# Changing a nanobody's loops against a Cupriavidus BON domain

The starting design was a 126-residue nanobody (VHH) set against a helix and a neighboring strand of its target, a BON domain-containing protein from Cupriavidus. All the structures here were computed and the binding outcomes predicted from them, with nothing measured.

Target sequence: METVKRLLSDSAITIKVRVELIAAKGLDSTGIKVSTNNGVVHLGGKVKNDNDHLAALKAAVSVTGVDTVDDEMQVGG

Starting nanobody: QVQLVESGGGLVQAGGSLRLSCAASGRTISLLVRGWFRQAPGKEREIVGAIEWFGPGEYYADSVRGRVTISRDYAQNTVYLQMNSLKPEDTAVYYCAAPKRNIPLHGFSPSTIDYWGQGTQVTVSS

Co-folded model of the target and the binder:
């Protein structure tokens, strides 16, 4: 029961983070990969600059249920 | 794996100012709440203040309220403690601190902290 509840919670967080990334004004989120494990959001892939990098982090942490973010995004040139 | 490194401590005259820095490095994990504690000789470690890294929330202990400000630099992954109007009773080792998970600012206490810096000495002479 708790395992199923946690999986559904992580899946809901992933969806909400993806929605927030798409909605973030001025952010090109197409290269960002999102997964969630036990409330930790893993962000990967590429962002084009430091402003997009920061915007993505702010969007992810705004989602209810996010314990923290494991940031593995790479900033492209 | 996460390391917090304080700098900027030293000797300062009463009424003076000092800015401490705390750079975070190591893992890619975000430290969503960061703040400062201090410990005077023979006393327990006490909170100075804390901030939300990506939000507007701030908390300052009554003993320092109005005299300190915590700020941040996202690019350098660094949090600062600006201390003004320093008094001899502010003499202490100052520690940067962060929990590994998001917490409410009122829960910023030694029991919720996962990462501590090595400490930097601040000495205020009269």
């Amino acid at each position: 029961m708790e395992t199923v509840k946690r999986l559904l919670s992580d899946s809901a967080i992933t969806i909400k983070v993806r929605v927030e990334l798409i909605a973030a004004k001025g952010l090109d989120s197409t290269g960002i990969k999102v997964s969630t494990n036990n409330g930790v959001v893993h962000l990967g892939g590429k962002v084009k600059n430091d402003n997009d990098h920061l915007a993505a982090l702010k969007a992810a942490v705004s989602v209810t249920g996010v314990d923290t973010v494991d940031d593995e995004m790479q900033v492209g040139g | 794996q996460v390391q917090l490194v304080e700098s900027g401590g030293g000797l300062v005259q009463a009424g003076g100012s000092l800015r401490l820095s705390c750079a975070a490095s190591g893992r890619t994990i975000s430290l969503l709440v960061r703040g400062w504690f201090r410990q005077a000789p023979g006393k327990e470690r006490e909170i100075v203040g804390a901030i939300e890294w990506f939000g507007p929330g701030e908390y300052y202990a009554d003993s320092v309220r109005g005299r300190v400000t915590i700020s941040r630099d996202y690019a350098q992954n660094t949090v600062y403690l600006q201390m003004n109007s320093l008094k001899p009773e502010d003499t202490a080792v100052y520690y940067c601190a962060a929990p590994k998970r998001n917490i409410p600012l009122h829960g910023f206490s030694p029991s919720t902290i996962d990462y501590w810096g090595q400490g930097t000495q601040v000495t205020v002479s009269s």

Numbering runs sequentially along each chain, rather than by an antibody scheme.

CDR1 lay along the target's T68 to D71 strand, with the binder's T28 and S30 pairing backbone to backbone and its R27 forming a salt bridge to target D70. The binder's L32, F54 (CDR2) and Y74 (framework) rested against the helix carrying target L54, L57, K58 and V61. In CDR3, R101 and N102 met target D67.

Each round was built on and compared with the best design so far, called the reference. Changes were carried forward only when they produced a new reference.

## Round 1: T28->A and F54->M

The binder's T28 shared a backbone hydrogen bond with target D71, while its F54 packed against target L54, L57, K58 and V61. Bottom line on this pair: much poorer predicted binding.

No reliable pose emerged. Trading a flat ring for a flexible chain may have loosened the helix contact, but the alanine could also have been responsible.

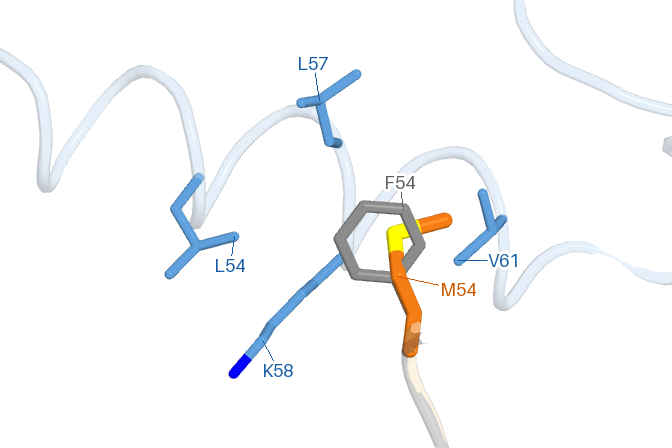
F54->M laid onto the reference pose, with the old side chain gray, the new one orange, and target L54, L57, K58 and V61 blue. Here and below, any dashes link polar atoms that lie close in one sampled model; the text counts only contacts that most of the models share.

## Round 2: S30->R and R101->E

The binder's S30 hydrogen-bonded with target T68 and V69, and its R101 formed a salt bridge with target D67. Relative to the reference, these changes were predicted to strongly disfavor complex formation.

The variant could not be placed with confidence. A glutamate beside D67 would plausibly turn attraction into repulsion, though neither change was isolated.

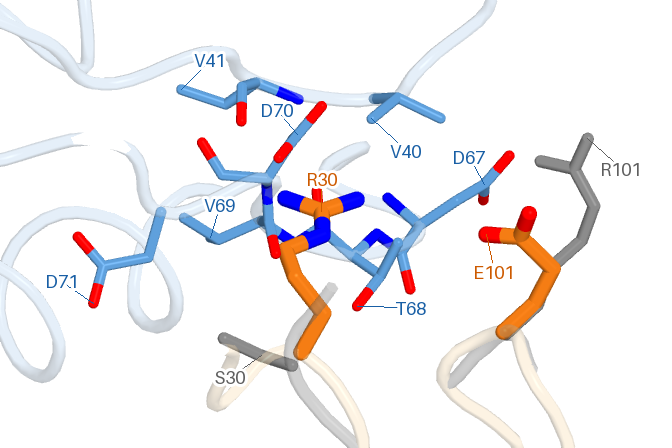
S30->R and R101->E laid onto the reference pose near target D67, T68, V69, D70 and D71.

## Round 3: I29->W and F54->G

I29 in CDR1 leaned on target D70, and the binder's F54 covered the helix patch. With both changes entered, predicted affinity worsened sharply.

There was no dependable complex to inspect. Glycine removed the whole ring, while tryptophan added bulk beside the paired strand, and either could have been costly.

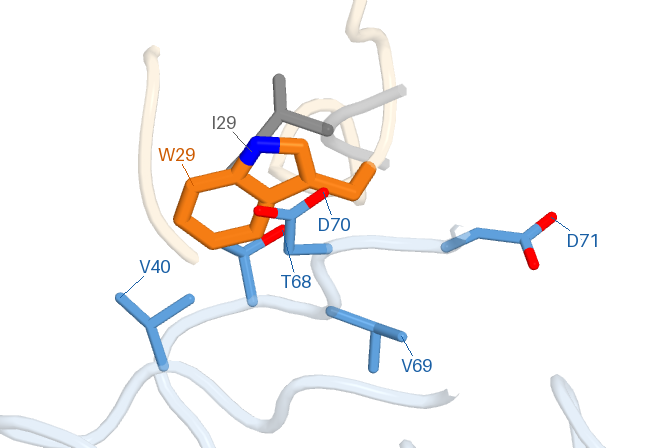
I29->W laid onto the reference pose beside target V40 and T68 through D71.

## Round 4: S30->E and N102->H

The binder's S30 sat against target V69, and its N102 made a backbone hydrogen bond with target D67. Modeled binding strength for this variant was far lower than for the reference.

Its position on the target was unresolved. Glutamate seemed a poor match for a strand carrying D70 and D71, although the histidine may have contributed.

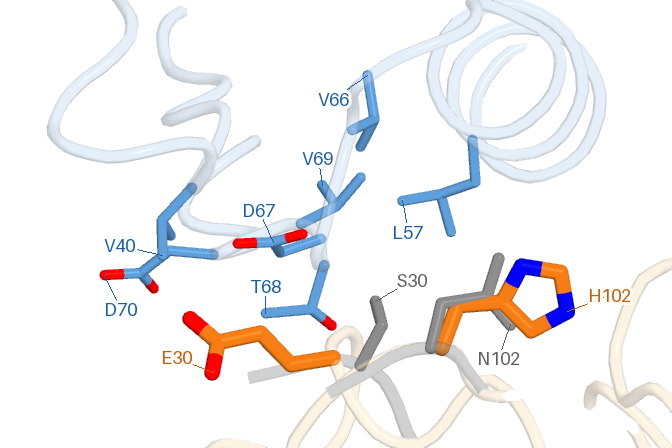
S30->E and N102->H laid onto the reference pose near target L57 and V66 through D70.

## Round 5: S30->E and F54->L

These changes replaced the binder's serine at target T68 and V69 and its phenylalanine on the helix. When placed in the reference, they shifted predicted binding very unfavorably.

Again, no trustworthy pose formed. Two poor results with E30 fitted charge repulsion, but a second change accompanied it both times.

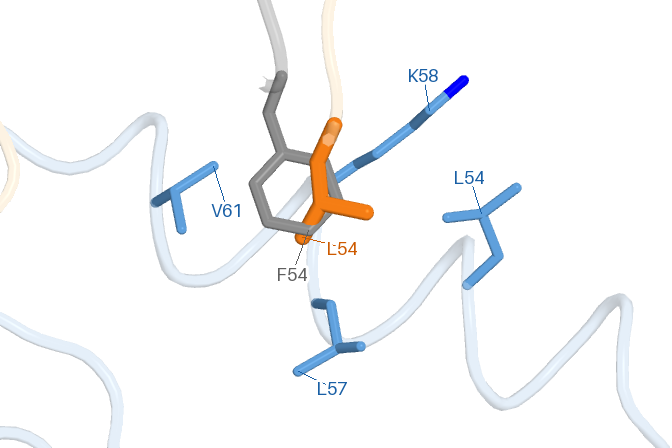
F54->L with target L54, L57, K58 and V61.

## Round 6: S30->K and F54->Y

The binder's S30 bonded to target T68 and V69, and its F54 lay across target L54, L57, K58 and V61. Bottom line on the pair: improved predicted binding, making this the new reference.

K30 preserved the backbone bonds to T68 and V69, packed against target L57, V69 and D71, and added a salt bridge with D71. Y54 retained the same helix partners. Elsewhere, the binder's N102 gained packing on target D67, while its R101 lost the salt bridge there.

Lysine probably suited the site because its hydrocarbon stem could cover nonpolar residues while its charged tip reached an aspartate. Since tyrosine arrived with it, the credit could not be divided.

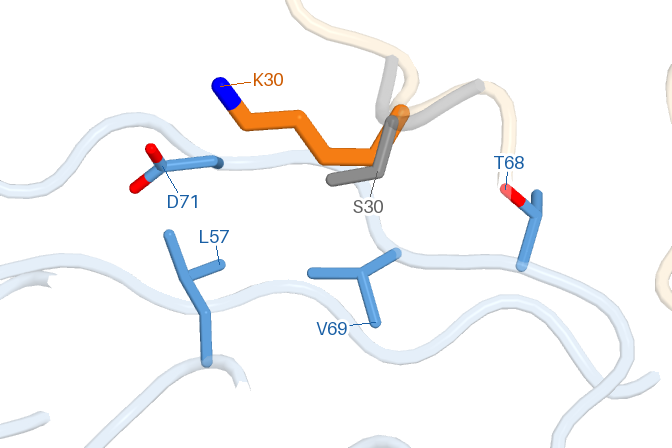
S30->K with target L57, T68, V69 and D71.

## Round 7: K30->N

The binder's K30 reached from target L57 and V69 to the charge on D71. Compared with the reference, asparagine was predicted to make complex formation much less favorable.

No convincing arrangement was found. This single change showed that K30 mattered in this background, probably because a short, neutral amide could supply neither its packing nor its salt bridge.

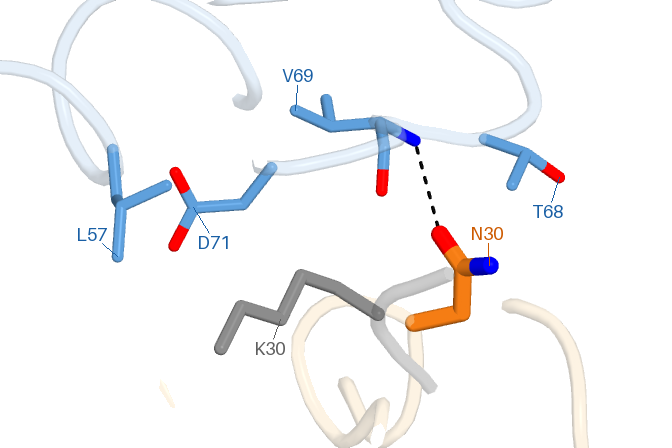
K30->N with target L57, T68, V69 and D71.

## Round 8: N102->R

N102 in CDR3 packed on target D67 and shared a backbone hydrogen bond with it. With arginine there, computed affinity improved, and the variant became the reference.

R102 kept both interactions and added hydrogen bonds to the backbone of target V61 and V66. Its long side chain and guanidinium donors likely reached carbonyls near the helix end that asparagine could not.

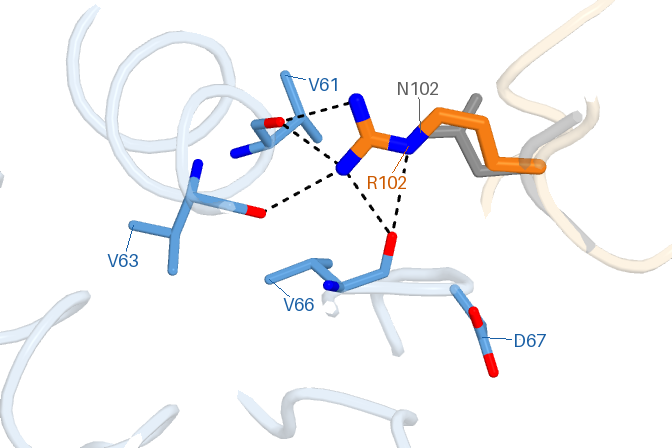
N102->R with target V61, V63, V66 and D67.

## Round 9: R102->L

The binder's R102 linked target V61, V66 and D67. Predicted binding strength with leucine fell far below that of the reference.

The model gave no firm pose. Nearby valines might make this site look hydrophobic, but arginine had been bonding to their backbone, which a leucine side chain cannot do.

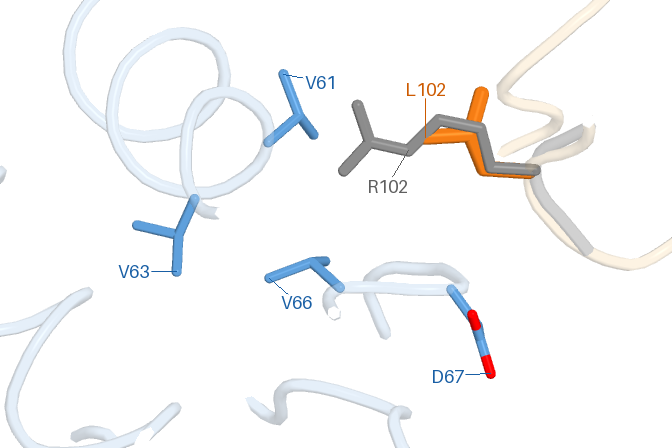
R102->L laid onto the reference pose near target V61, V63, V66 and D67.

## Round 10: I29->L and R101->N

The binder's I29 packed on target D70. In the current reference, its R101 again formed a salt bridge with target D67, also packing on it and bonding to the backbone of target N38. Together, the changes moved expected binding strongly in the unfavorable direction.

The placement was too uncertain to interpret. Losing arginine's charge and reach was one plausible cause, and losing isoleucine's strand-favoring branched shape was another.

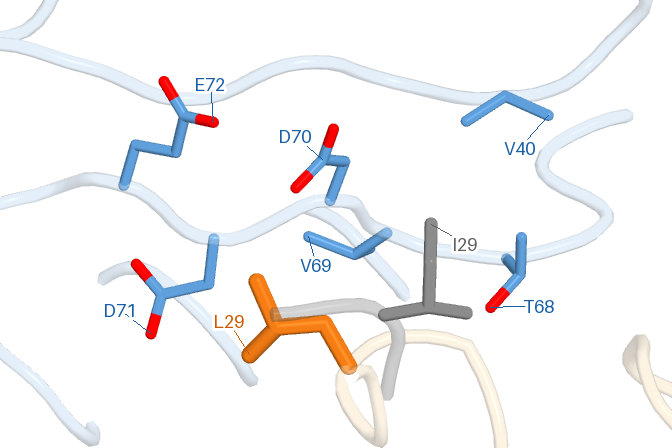
I29->L laid onto the reference pose beside target V40 and T68 through E72.

## Round 11: I29->G and K30->S

The binder's I29 rested on target D70, next to K30 with its backbone bonds and salt bridge to target D71. Bottom line on these changes: far poorer modeled binding.

G29 only grazed target V69, and S30 merely packed on target T68. The binder's T28 lost its contacts with target D70, D71 and E72, although its R27 regained a salt bridge with D70. Serine had supported strand pairing in the starting design, so flexible glycine may have helped undo it here.

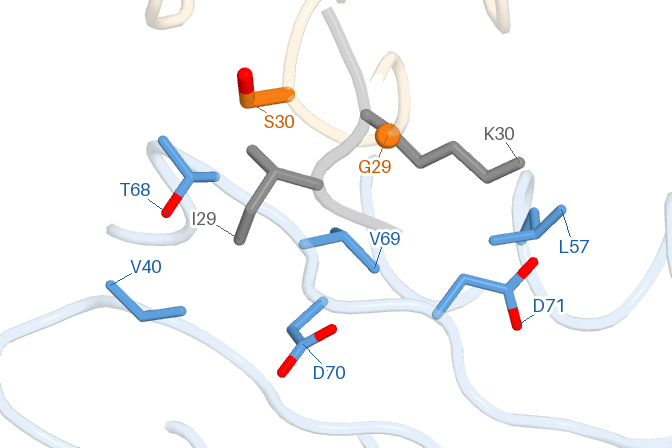
K30->S and I29->G with target V40, L57 and T68 through D71.

## Round 12: R102->Y

The binder's R102 hydrogen-bonded to the backbone of target V61 and V66 and lay against D67. Relative to the reference, tyrosine was predicted to disfavor the complex heavily.

No credible pose resulted. Tyrosine can donate a hydrogen bond, but one hydroxyl on a rigid ring probably could not replace a flexible, charged group with several donors.

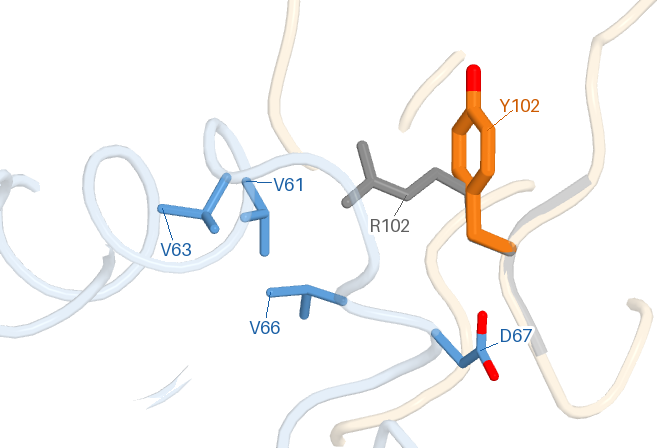
R102->Y laid onto the reference pose near target V61, V63, V66 and D67.

## Round 13: Y54->L

The binder's Y54 spanned target L54, L57, K58 and V61. With leucine in its place, predicted affinity worsened.

The new side chain still touched target L57, K58 and V61, but no longer reached target L54. The binder's L32 also lost contact with target T68. Leucine apparently had suitable chemistry but too little surface to cover the patch.

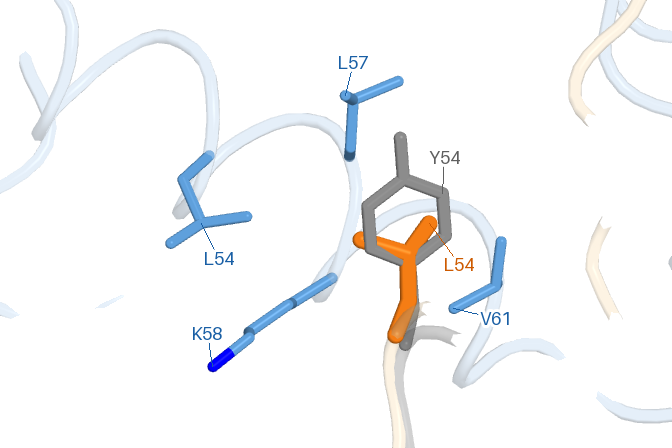
Y54->L with target L54, L57, K58 and V61.

## Round 14: K30->Y

The binder's K30 packed on target L57 and V69 and paired its charge with D71. Computed binding strength for the tyrosine variant was much lower than for the reference.

The complex had no well-defined pose. Tyrosine offered nonpolar surface but no positive charge, and its ring may have crowded the strand pairing.

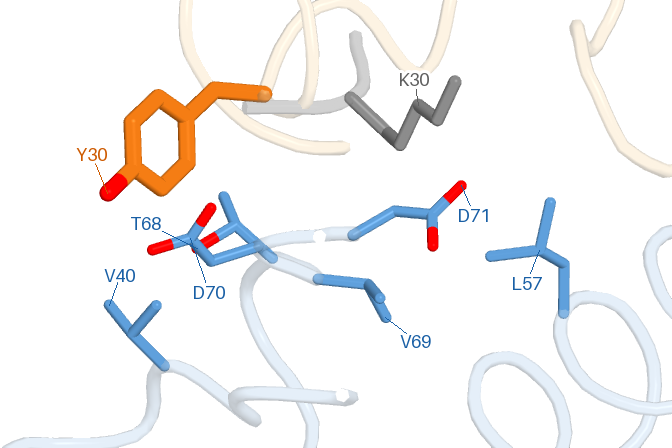
K30->Y with target V40, L57 and T68 through D71.

## Round 15: Y54->F and R102->F

The binder's Y54 covered the helix patch, and its R102 bonded to target V61, V66 and D67. Placing phenylalanine at both positions shifted predicted binding very unfavorably.

No pose was dependable. F54 had reached the same helix residues in the starting design, and other arginine replacements had fared badly alone. That made F102 the likelier cause, leaving the value of Y54's hydroxyl unsettled.

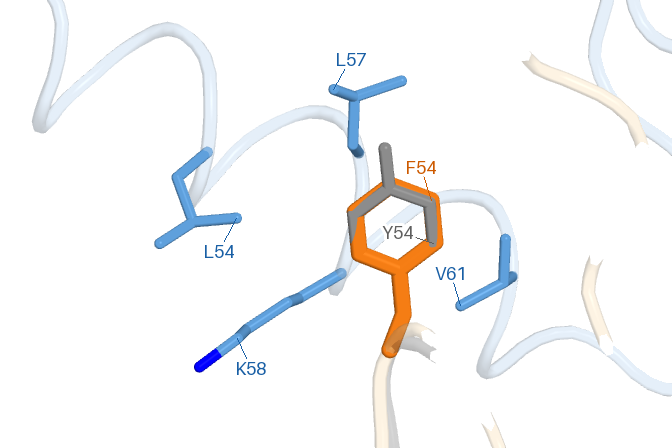
Y54->F laid onto the reference pose with target L54, L57, K58 and V61.

## Round 16: K30->H

The binder's K30 made backbone bonds with target T68 and V69 and a salt bridge with D71. Bottom line on histidine: much weaker expected binding.

H30 only brushed T68 and V69, and the binder's T28 lost its hold on target D70, D71 and E72. The binder's I29 picked up target L57 and D71, while its R27 bridged to D70. CDR1 seemed to have slipped, perhaps because a shorter, mostly neutral ring could not anchor it.

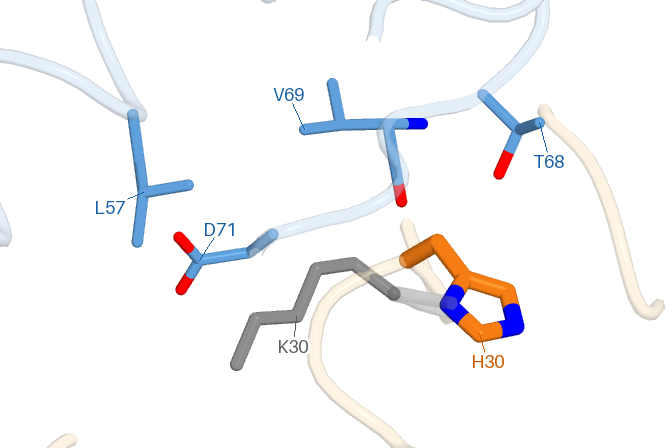
K30->H with target L57, T68, V69 and D71.

## Round 17: T28->Y

In the reference, the binder's T28 hydrogen-bonded to target D70, paired with the backbone of D71, and packed on D71 and E72. Against that reference, tyrosine was predicted to disfavor complex formation.

Y28 kept the backbone bond and the packing but lost the bond to D70. Threonine's hydroxyl, close to the main chain, was probably better placed for that aspartate.

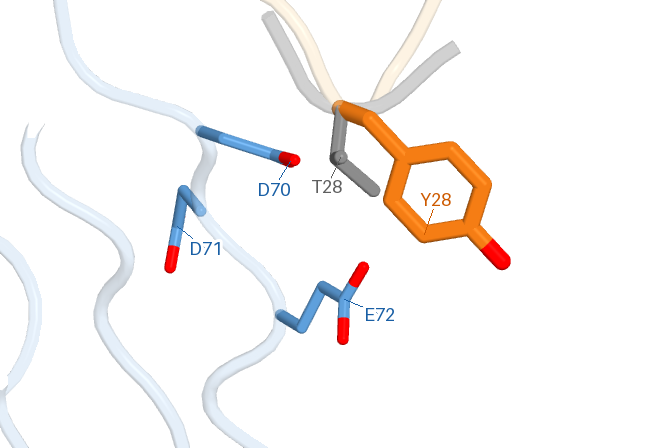
T28->Y with target D70, D71 and E72.

## Round 18: Y54->N

The binder's Y54 lay over target L54, L57, V61 and the K58 side chain. With asparagine substituted, modeled affinity dropped steeply.

The variant found no reliable placement. A small polar amide likely covered this mostly nonpolar patch poorly, consistent with the milder loss for leucine.

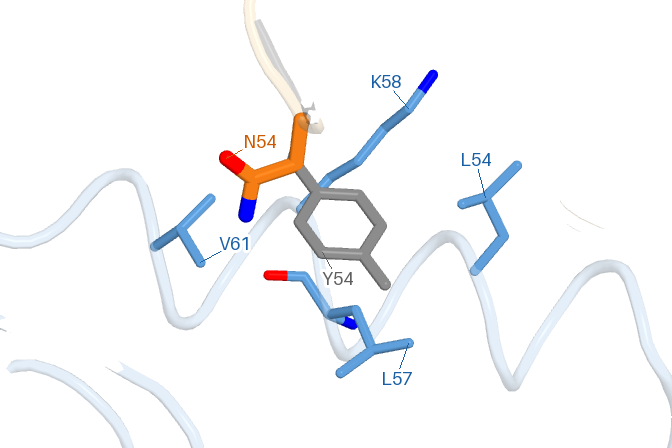
Y54->N laid onto the reference pose with target L54, L57, K58 and V61.

## The resulting design and what the target favors

The best design came from round 8 and carried S30->K, F54->Y and N102->R. Its predicted binding was far better than that of the start, though the modeled interface was only moderately confident.

Final nanobody: QVQLVESGGGLVQAGGSLRLSCAASGRTIKLLVRGWFRQAPGKEREIVGAIEWYGPGEYYADSVRGRVTISRDYAQNTVYLQMNSLKPEDTAVYYCAAPKRRIPLHGFSPSTIDYWGQGTQVTVSS

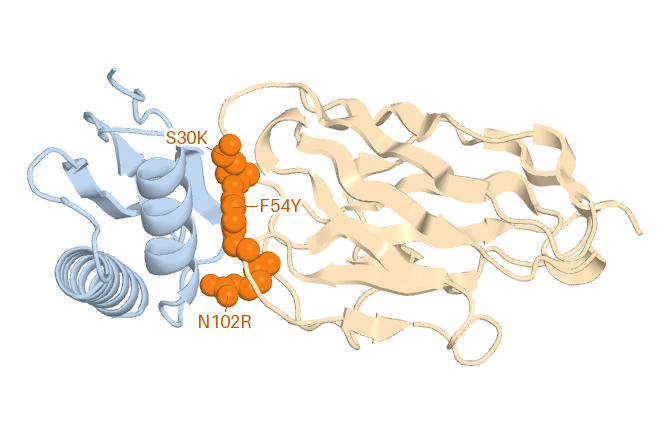
The whole final complex, with the target pale blue, the binder pale orange, and side chains that differ from the start as orange spheres.

Along the target's T68 to D71 strand, the predictions favored intact backbone pairing with CDR1. Binder position 30 did best with lysine, which combined packing on target L57 and V69 with a salt bridge to D71. Position 28 favored threonine's short hydroxyl-bearing side chain over tyrosine.

On the target's helix, they favored an aromatic ring at binder position 54, broad enough to span target L54 through V61, with the binder's L32 and Y74 packing nearby. Around the target's V61 and V66 backbone and D67, they favored arginine at binder position 102. The binder's I29 and R101 also looked worth keeping, though neither was changed alone.

The choices to avoid, by these predictions, were asparagine or rings at binder position 30, small or polar side chains such as asparagine at 54, and hydrophobic or aromatic replacements at 102. Acidic residues facing the target's aspartates also looked unfavorable, on the weaker evidence of paired changes.